The target is a DUF1284 domain-containing protein from Vibrio sp. SS-MA-C1-2, and the sequence used may be one domain of it.

Target sequence: MIKLRPHHLLCCLTFSGKGYTQAFIDNYYQIIGRLKKQEKVKIVASPDDICSPVCQDKSHHCFESRITARDQAVLEDFERYTDLHLKVDSIIEPNLLFNDEIQKFFKQDLIRTGCIDCQWKDLCDLEAENNFSSAVLNRKEV

Starting binder, a 76-residue minibinder: GSSLSDAELEAEFDKIMKDVVARNRKENGGHVDEDQLRKDMSAAHKAFAKKNDLMYEQKRNLLYMQNDHYAAALAQ

Structure prediction before any mutation:
């Protein structure tokens, strides 16, 4: 079971193979691979399986109150625009989180209240503008 | 596309990010205003991308540099 905090639901849609460290990137690829195989997701309120390599490095801000507020904003947006009823401890299939409808909501800026103050917003905007074609989750086989 | 090489674009953008951080600290008594810094870096990236007619991959690579500068500024 993959533990994801709410704002990483949006980050998984746009992750394209670049990040803080090689360890972070390698772990992210492994998590995305498990999502593609439809391993169930548990929504968590704390550092998750994506953050694990980074949260051992004190230079990262996994526990800041701003990050918790971002997570809450994501849950509220999903409640507003989907029938998923996501909350902490929810267990859900990846295909209900990572599909064409959710990408459409992302492009329409409907589920991105938590992105407004995010340092990665411009990167995520650029990936959505490119139709998620570089996103690892959405990459097609050669 | 730009006539500058990727290395030249990265060097020029790196200087722009350093200048944005320095100005933010100067205007805020030596401290970083996080929200203003993020906004100023975003505006500088958009202006630089437009000036140099950057391609998607070039824009993306510079945004990673931008985020490195932002994180470094906050760590101080």
């Amino acid at each position: 079971m993959i533990k994801l905090r709410p704002h990483h639901l949006l980050c998984c849609l746009t992750f394209s193979g670049k990040g803080y460290t090689q360890a972070f990137i390698d772990n992210y690829y492994q998590i995305i691979g498990r999502l593609k195989k439809q391993e169930k997701v548990k929504i968590v309120a704390s550092p998750d399986d994506i953050c694990s390599p980074v949260c051992q490095d004190k230079s990262h801000h996994c526990f800041e109150s701003r990050i918790t507020a971002r997570d809450q904003a994501v849950l509220e947006d999903f409640e507003r625009y989907t029938d998923l009823h996501l909350k902490v401890d929810s267990i859900i299939e990846p295909n209900l989180l990572f599909n064409d409808e959710i990408q459409k909501f992302f492009k329409q800026d409907l589920i991105r209240t938590g992105c407004i103050d995010c340092q990665w917003k411009d990167l995520c905007d650029l990936e959505a503008e490119n139709n998620f074609s570089s996103a690892v989750l959405n990459r097609k086989e050669v | 596309g730009s006539s500058l090489s990727d290395a030249e674009l990265e060097a020029e953008f790196d200087k722009i990010m350093k200048d944005v951080v320095a100005r933010n600290r100067k205007e805020n008594g030596g401290h970083v205003d996080e929200d203003q810094l993020r906004k100023d870096m975003s505006a500088a990236h958009k202006a630089f991308a437009k000036k140099n007619d950057l391609m998607y991959e070039q824009k993306r690579n510079l945004l990673y540099m931008q985020n490195d500068h932002y994180a470094a500024a906050l760590a101080q």

The site combines the target's helical residues R66, I116, W120, D122, L123, L126, E127 and N130 with its loop residues K18, G19, D117, C118, Q119 and S134. The binder meets it with its second helix, including R38 and S42, and its third, from Y56 to Y70.

All structures and binding outcomes here are computer predictions, not measurements. Each step mutates the parent sequence, meaning the best design so far, and is compared with it.

Step 1. What does R60S, in the binder's third helix, do to binding?

Prediction: Computed binding goes down. Arginine donates a hydrogen bond to target S16, despite lying near the like charge of target R139. With the much shorter serine, the binder cannot be placed reliably, perhaps because that reach is lost.

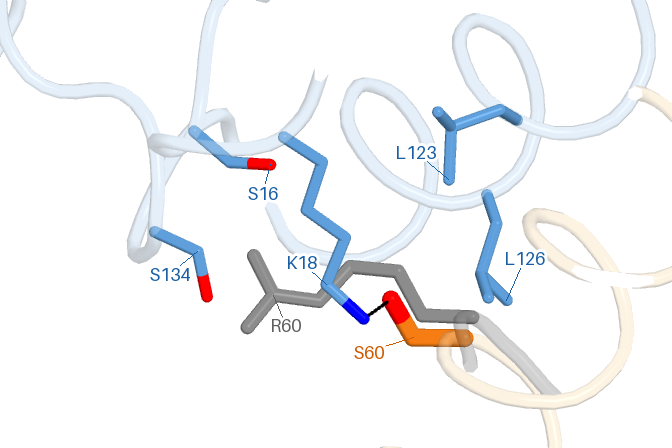
R60S near target S16, K18, L123, L126 and S134, with the old side chain gray, the new one orange and the target blue. Each close-up shows one of several predicted models, with close polar atoms joined by dashes; the description keeps to bonds found in a majority of the models.

Step 2. How does Y64V, one turn further along, compare?

Prediction: Computed binding is about the same, so the parent sequence stays. Tyrosine lies against target K18 and L123, while valine reaches only K18. The aromatic ring appears dispensable.

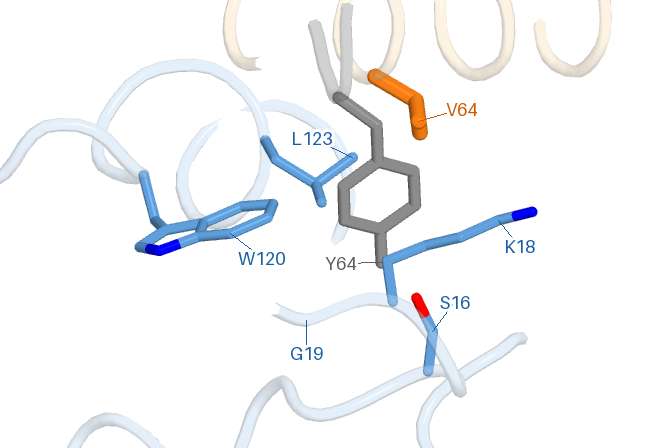
Y64V beside target K18, G19, W120 and L123.

Step 3. What follows from K59W/N61E/Y64E, all in the third helix?

Prediction: Predicted binding is far weaker, and no dependable complex forms. In the parent sequence, K59 rests on target L126, Y64 meets target K18 and L123, and N61 has no lasting contact. A bulky tryptophan or the added negative charge could be responsible, but the effects cannot be separated.

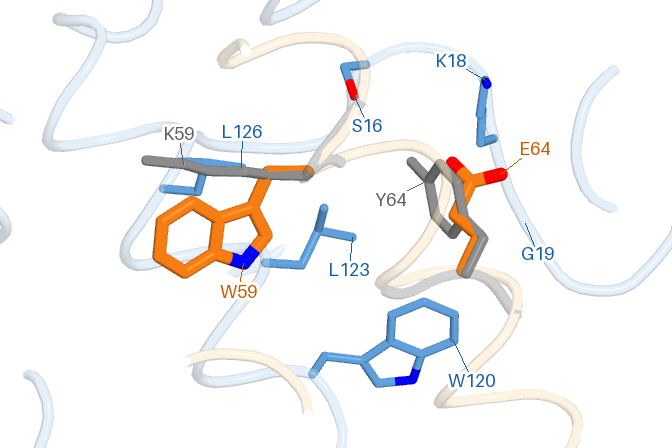
Y64E and K59W, laid onto the earlier design's pose, near target K18, W120, L123 and L126.

Step 4. What about K46E/E57A/K59A, spanning the second and third helices?

Prediction: Computed binding goes down sharply, leaving the binder's position uncertain. K46 only grazes target D122, but a glutamate there could repel it. Alanine at 59 lacks the long chain that covers target L126, and E57 has no regular partner. No single mutation can be blamed.

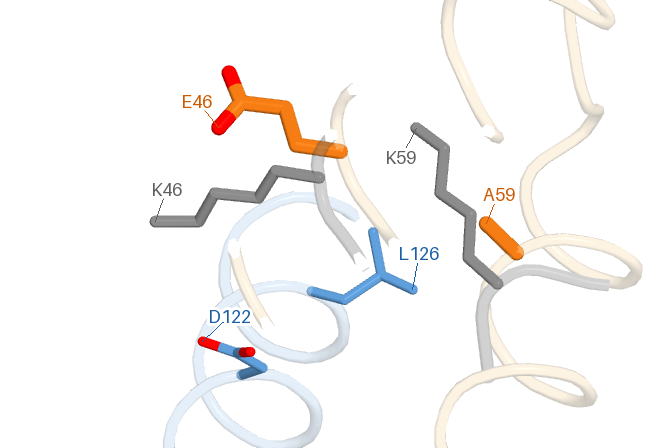
K59A and K46E with target D122 and L126.

Step 5. What happens with Y64Q?

Prediction: Predicted binding is stronger, and this becomes the parent sequence. Glutamine gives up target L123, keeps target K18 and adds a hydrogen bond to the backbone of target G19. A flexible amide plausibly suits this loop's exposed backbone. Nearby, binder R60 now leans on target K18, and binder N67 hydrogen-bonds to target Q119.

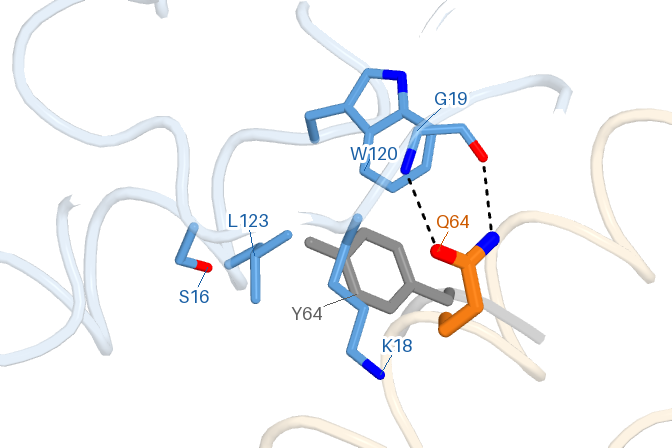
Y64Q among target S16, K18, G19, W120 and L123.

Step 6. How does Y56F/R60H/Q64N fare?

Prediction: These mutations are expected to hurt greatly, and the model finds no convincing placement. Phenylalanine lacks the hydroxyl with which Y56 bonds to target E127 and S134. Histidine and asparagine may be too short to reach target S16 and G19, respectively. Each loss is plausible, but none is isolated.

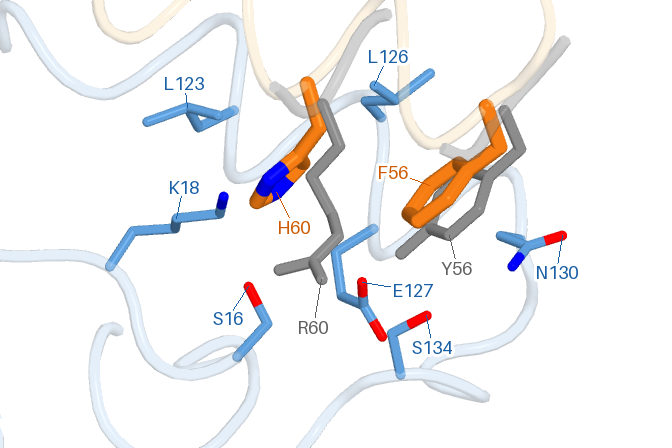
R60H and Y56F near target S16, K18, L126, E127, N130 and S134.

Step 7. What is the effect of R38H, in the second helix?

Prediction: Computed binding goes down steeply. Arginine lies along target D117, whereas histidine yields no trustworthy complex. A short, mostly uncharged ring is probably a poor substitute for a long, positive side chain beside this aspartate.

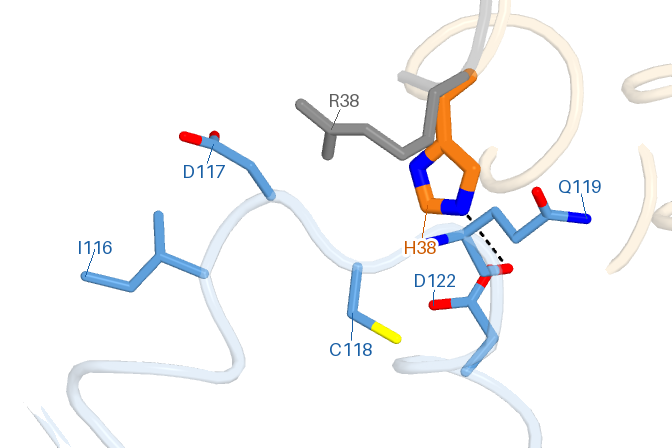
R38H beside target I116, D117, C118, Q119 and D122.

Step 8. Does D14E, in the first helix, change anything?

Prediction: Computed binding is essentially unchanged, and the mutation is not kept. Neither acid engages the target. Binder D35 gains a salt bridge to target R66, with no evident benefit.

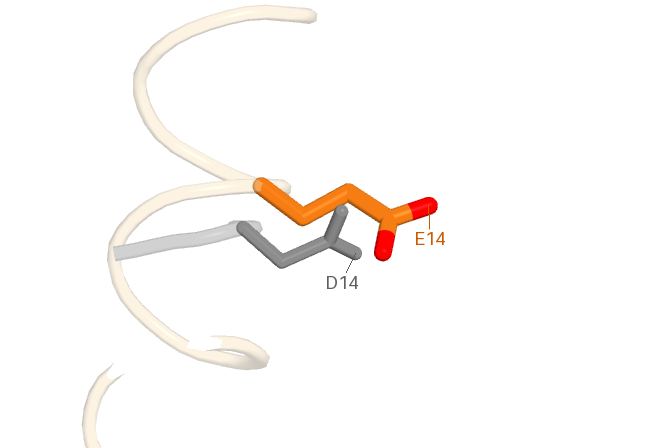
D14E, with no target residue close enough to be drawn.

Step 9. What results from R38I/S42R/L63I?

Prediction: Predicted binding is much weaker, with no well-defined complex. In the parent sequence, R38 meets target D117, S42 hydrogen-bonds to target D122, and L63 nestles against target D122, L123 and L126. Arginine might crowd the serine's place, or the branched isoleucines might fit poorly, but the cause is unresolved.

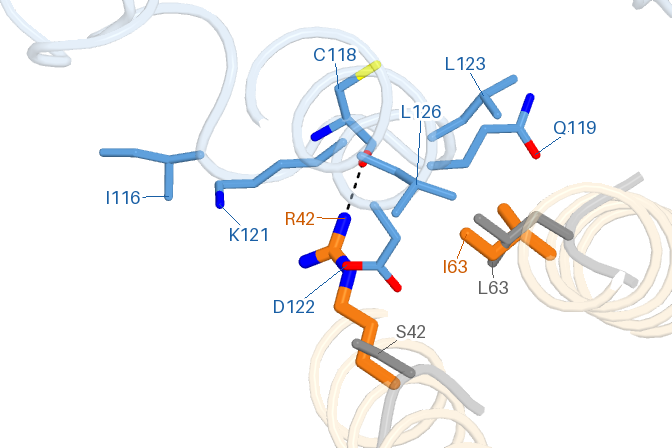
S42R and L63I near target Q119, K121, D122, L123 and L126.

Step 10. How does R38M/K46N/R60S compare?

Prediction: Computed binding goes down. Methionine spreads across target D117, C118 and Q119 but offers no charge, and asparagine loses the faint contact with target D122. Serine hydrogen-bonds to target K18, giving up arginine's bonds to target S16 and its contact with target L126. The binder D35 salt bridge to target R66 appears but does not offset the combined cost.

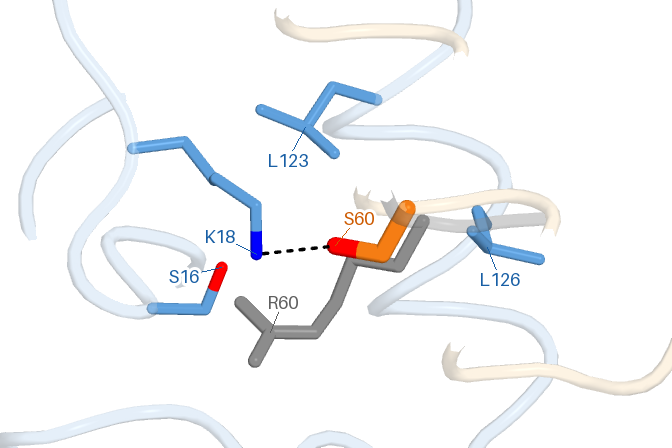
R60S with target S16, K18, L123 and L126.

Step 11. What does Y56K/L63I/N67H do along the third helix?

Prediction: The set is expected to hurt badly, and the binder's placement becomes unreliable. It removes the ring covering target L126, N130 and S134, reshapes the side chain beside target L123, and replaces the amide that bonds to target Q119 and touches target W120. Any of these could matter.

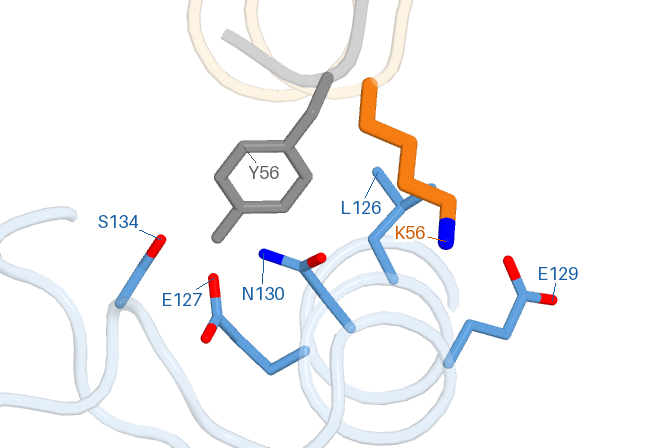
Y56K near target L126, E127, E129, N130 and S134.

Step 12. What happens with R60L?

Prediction: Predicted binding is far weaker, and no credible complex emerges. Leucine might seem suited to the neighboring target L126, but its side chain cannot replace arginine's hydrogen bonds to the side chain and backbone of target S16. This spot may need some polar character.

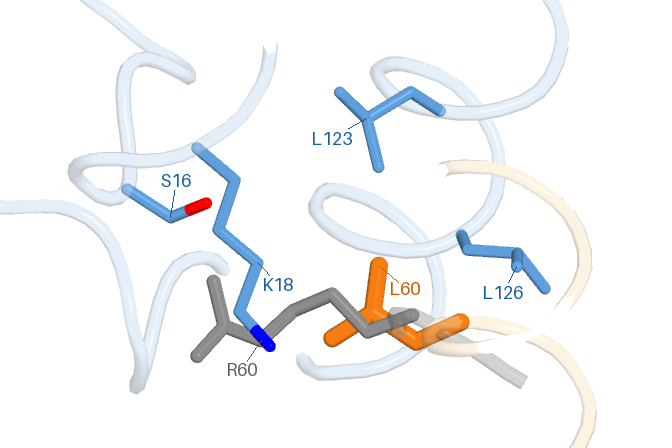
R60L among target S16, K18, L123 and L126.

Step 13. How does R38Q fare?

Prediction: Computed binding goes down. Glutamine leaves target D117, instead bonding to the backbone of target C118 and touching target Q119. Binder D35 also pairs with target R66. These new contacts apparently do not make up for arginine's place beside the aspartate.

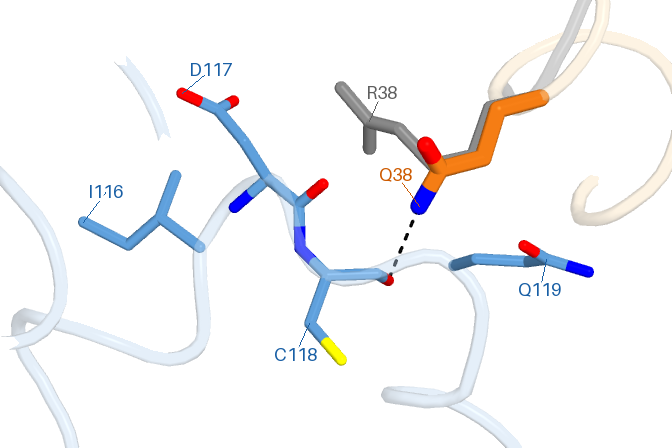
Q38, from R38Q, beside target I116, D117, C118 and Q119.

Step 14. What is the effect of L63M?

Prediction: Predicted binding is weaker. Both side chains touch target D122, L123 and L126, so the contacts do not explain the drop. Leucine's less flexible shape may simply fit better.

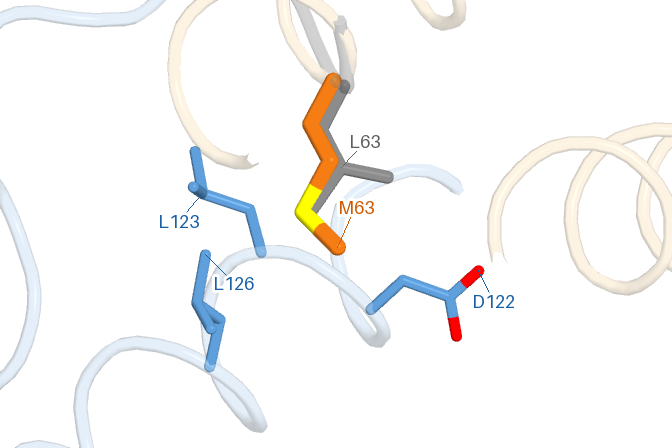
L63M against target D122, L123 and L126.

Step 15. What follows from R38K/N61T/Q66I?

Prediction: The combination is expected to hurt. Lysine keeps the positive charge but loses target D117 and sits near the like charge of target R66. Threonine drops the hydrogen bond that N61 now makes to target K18, and isoleucine loses a slight touch on target D122. Binder D35 pairs with target R66, but the losses, which cannot be apportioned, seem to outweigh this.

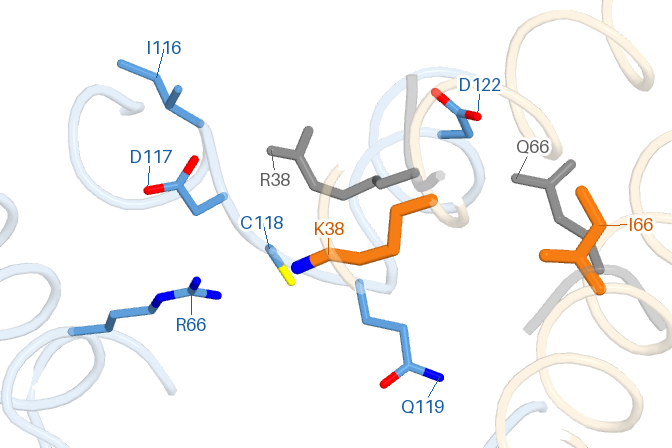
R38K and Q66I near target R66, D117, Q119 and D122.

Step 16. What does Q66K do in the binder's third helix?

Prediction: Computed binding goes up, and the mutation joins Y64Q in the parent sequence. Where glutamine only skims target D122, lysine forms a salt bridge with it and a hydrogen bond to the backbone of target Q119. A long, positive side chain appears well matched to this acidic spot.

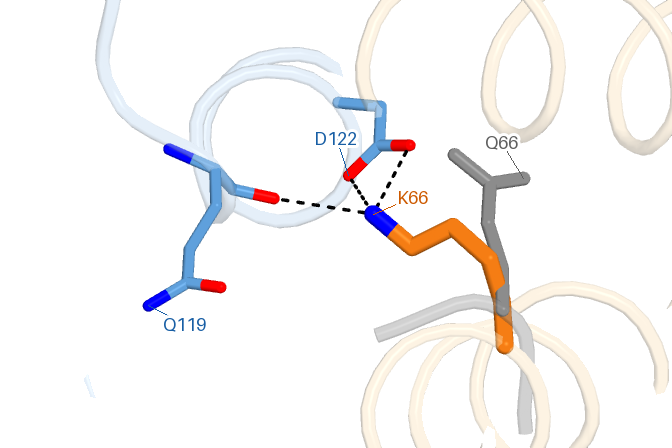
Q66K with target Q119 and D122.

Step 17. How does K18E/Y56F/R60S compare?

Prediction: Predicted binding is weaker. Binder position 18, in the first helix, stays clear of the target before and after. Phenylalanine lies against target L126, E127, N130 and S134 without tyrosine's hydrogen bonds. Serine trades arginine's bonds to target S16 and its wider packing for a hydrogen bond to target K18. Which mutation is costly remains open.

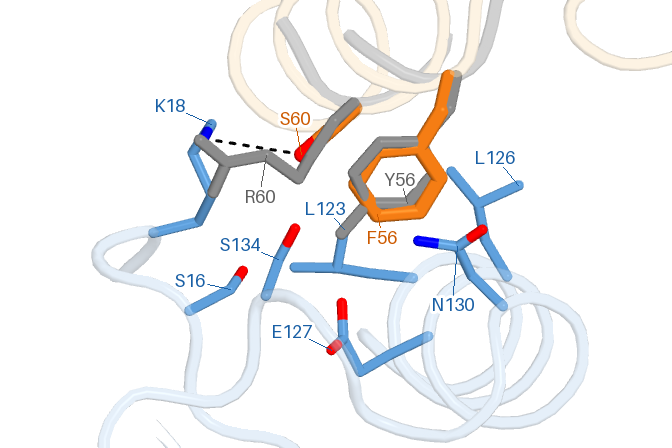
Y56F and R60S near target S16, K18, L126, E127, N130 and S134.

Step 18. What about M55T/Y56F/R60S?

Prediction: Predicted binding is stronger, and all three mutations are kept. Position 55, in the loop before the third helix, has no persistent target contact as either residue. Phenylalanine again covers target L126, E127, N130 and S134, while serine only brushes target K18, L123 and L126.

This variant differs from the previous one only at binder positions 18 and 55, so direct contacts do not explain the reversal. Threonine might stabilize the start of the helix, or K18E might have been harmful. None of the three mutations earns individual credit.

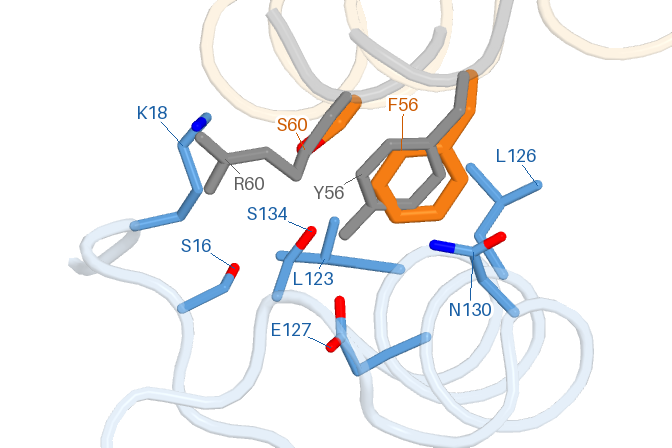
Y56F and R60S with target S16, K18, L123, L126, E127, N130 and S134.

The best design overall carries M55T/Y56F/R60S/Y64Q/Q66K. Its predicted binding is far stronger than that of the starting binder, and its interface is modelled with confidence.

Final sequence: GSSLSDAELEAEFDKIMKDVVARNRKENGGHVDEDQLRKDMSAAHKAFAKKNDLTFEQKSNLLQMKNDHYAAALAQ

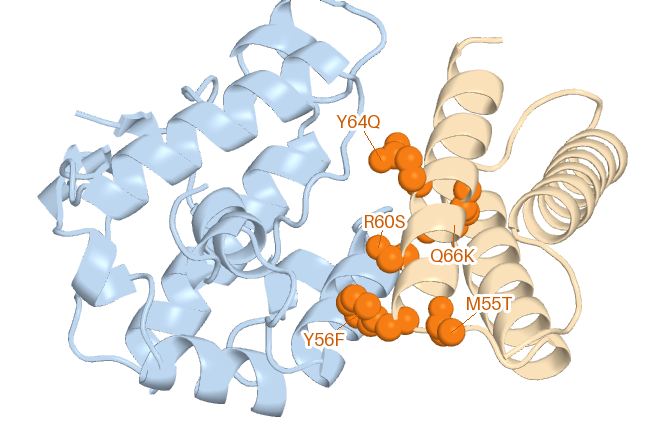
The final complex, with the target pale blue, the binder pale orange and the side chains that differ from the start as orange spheres.

The predictions favor a binder that pairs nonpolar cover of target L123 and L126 with polar contacts around them. In the third helix, that means an aromatic ring at 56 over target L126 and N130, the long chain of K59 on target L126, and leucine rather than methionine at 63. The clearest single gains come from glutamine at 64, which reaches the backbone of target G19, and lysine at 66, which pairs with target D122. Binder N61 bonds to target K18, while binder N67 and Y70 meet target Q119, though these were not tested individually.

In the second helix, the predictions favor arginine at 38, which forms a salt bridge with target D117 in the final design. It is flanked by binder D35, paired with target R66, and binder S42, bonded to target D122.

They disfavor histidine or glutamine at 38 and leucine at 60. Serine at 60 depends on context, since it is expected to hurt alone in the starting binder yet belongs to the best design. Combinations that replace K59 or put isoleucine at 63 also fare very poorly and call for caution.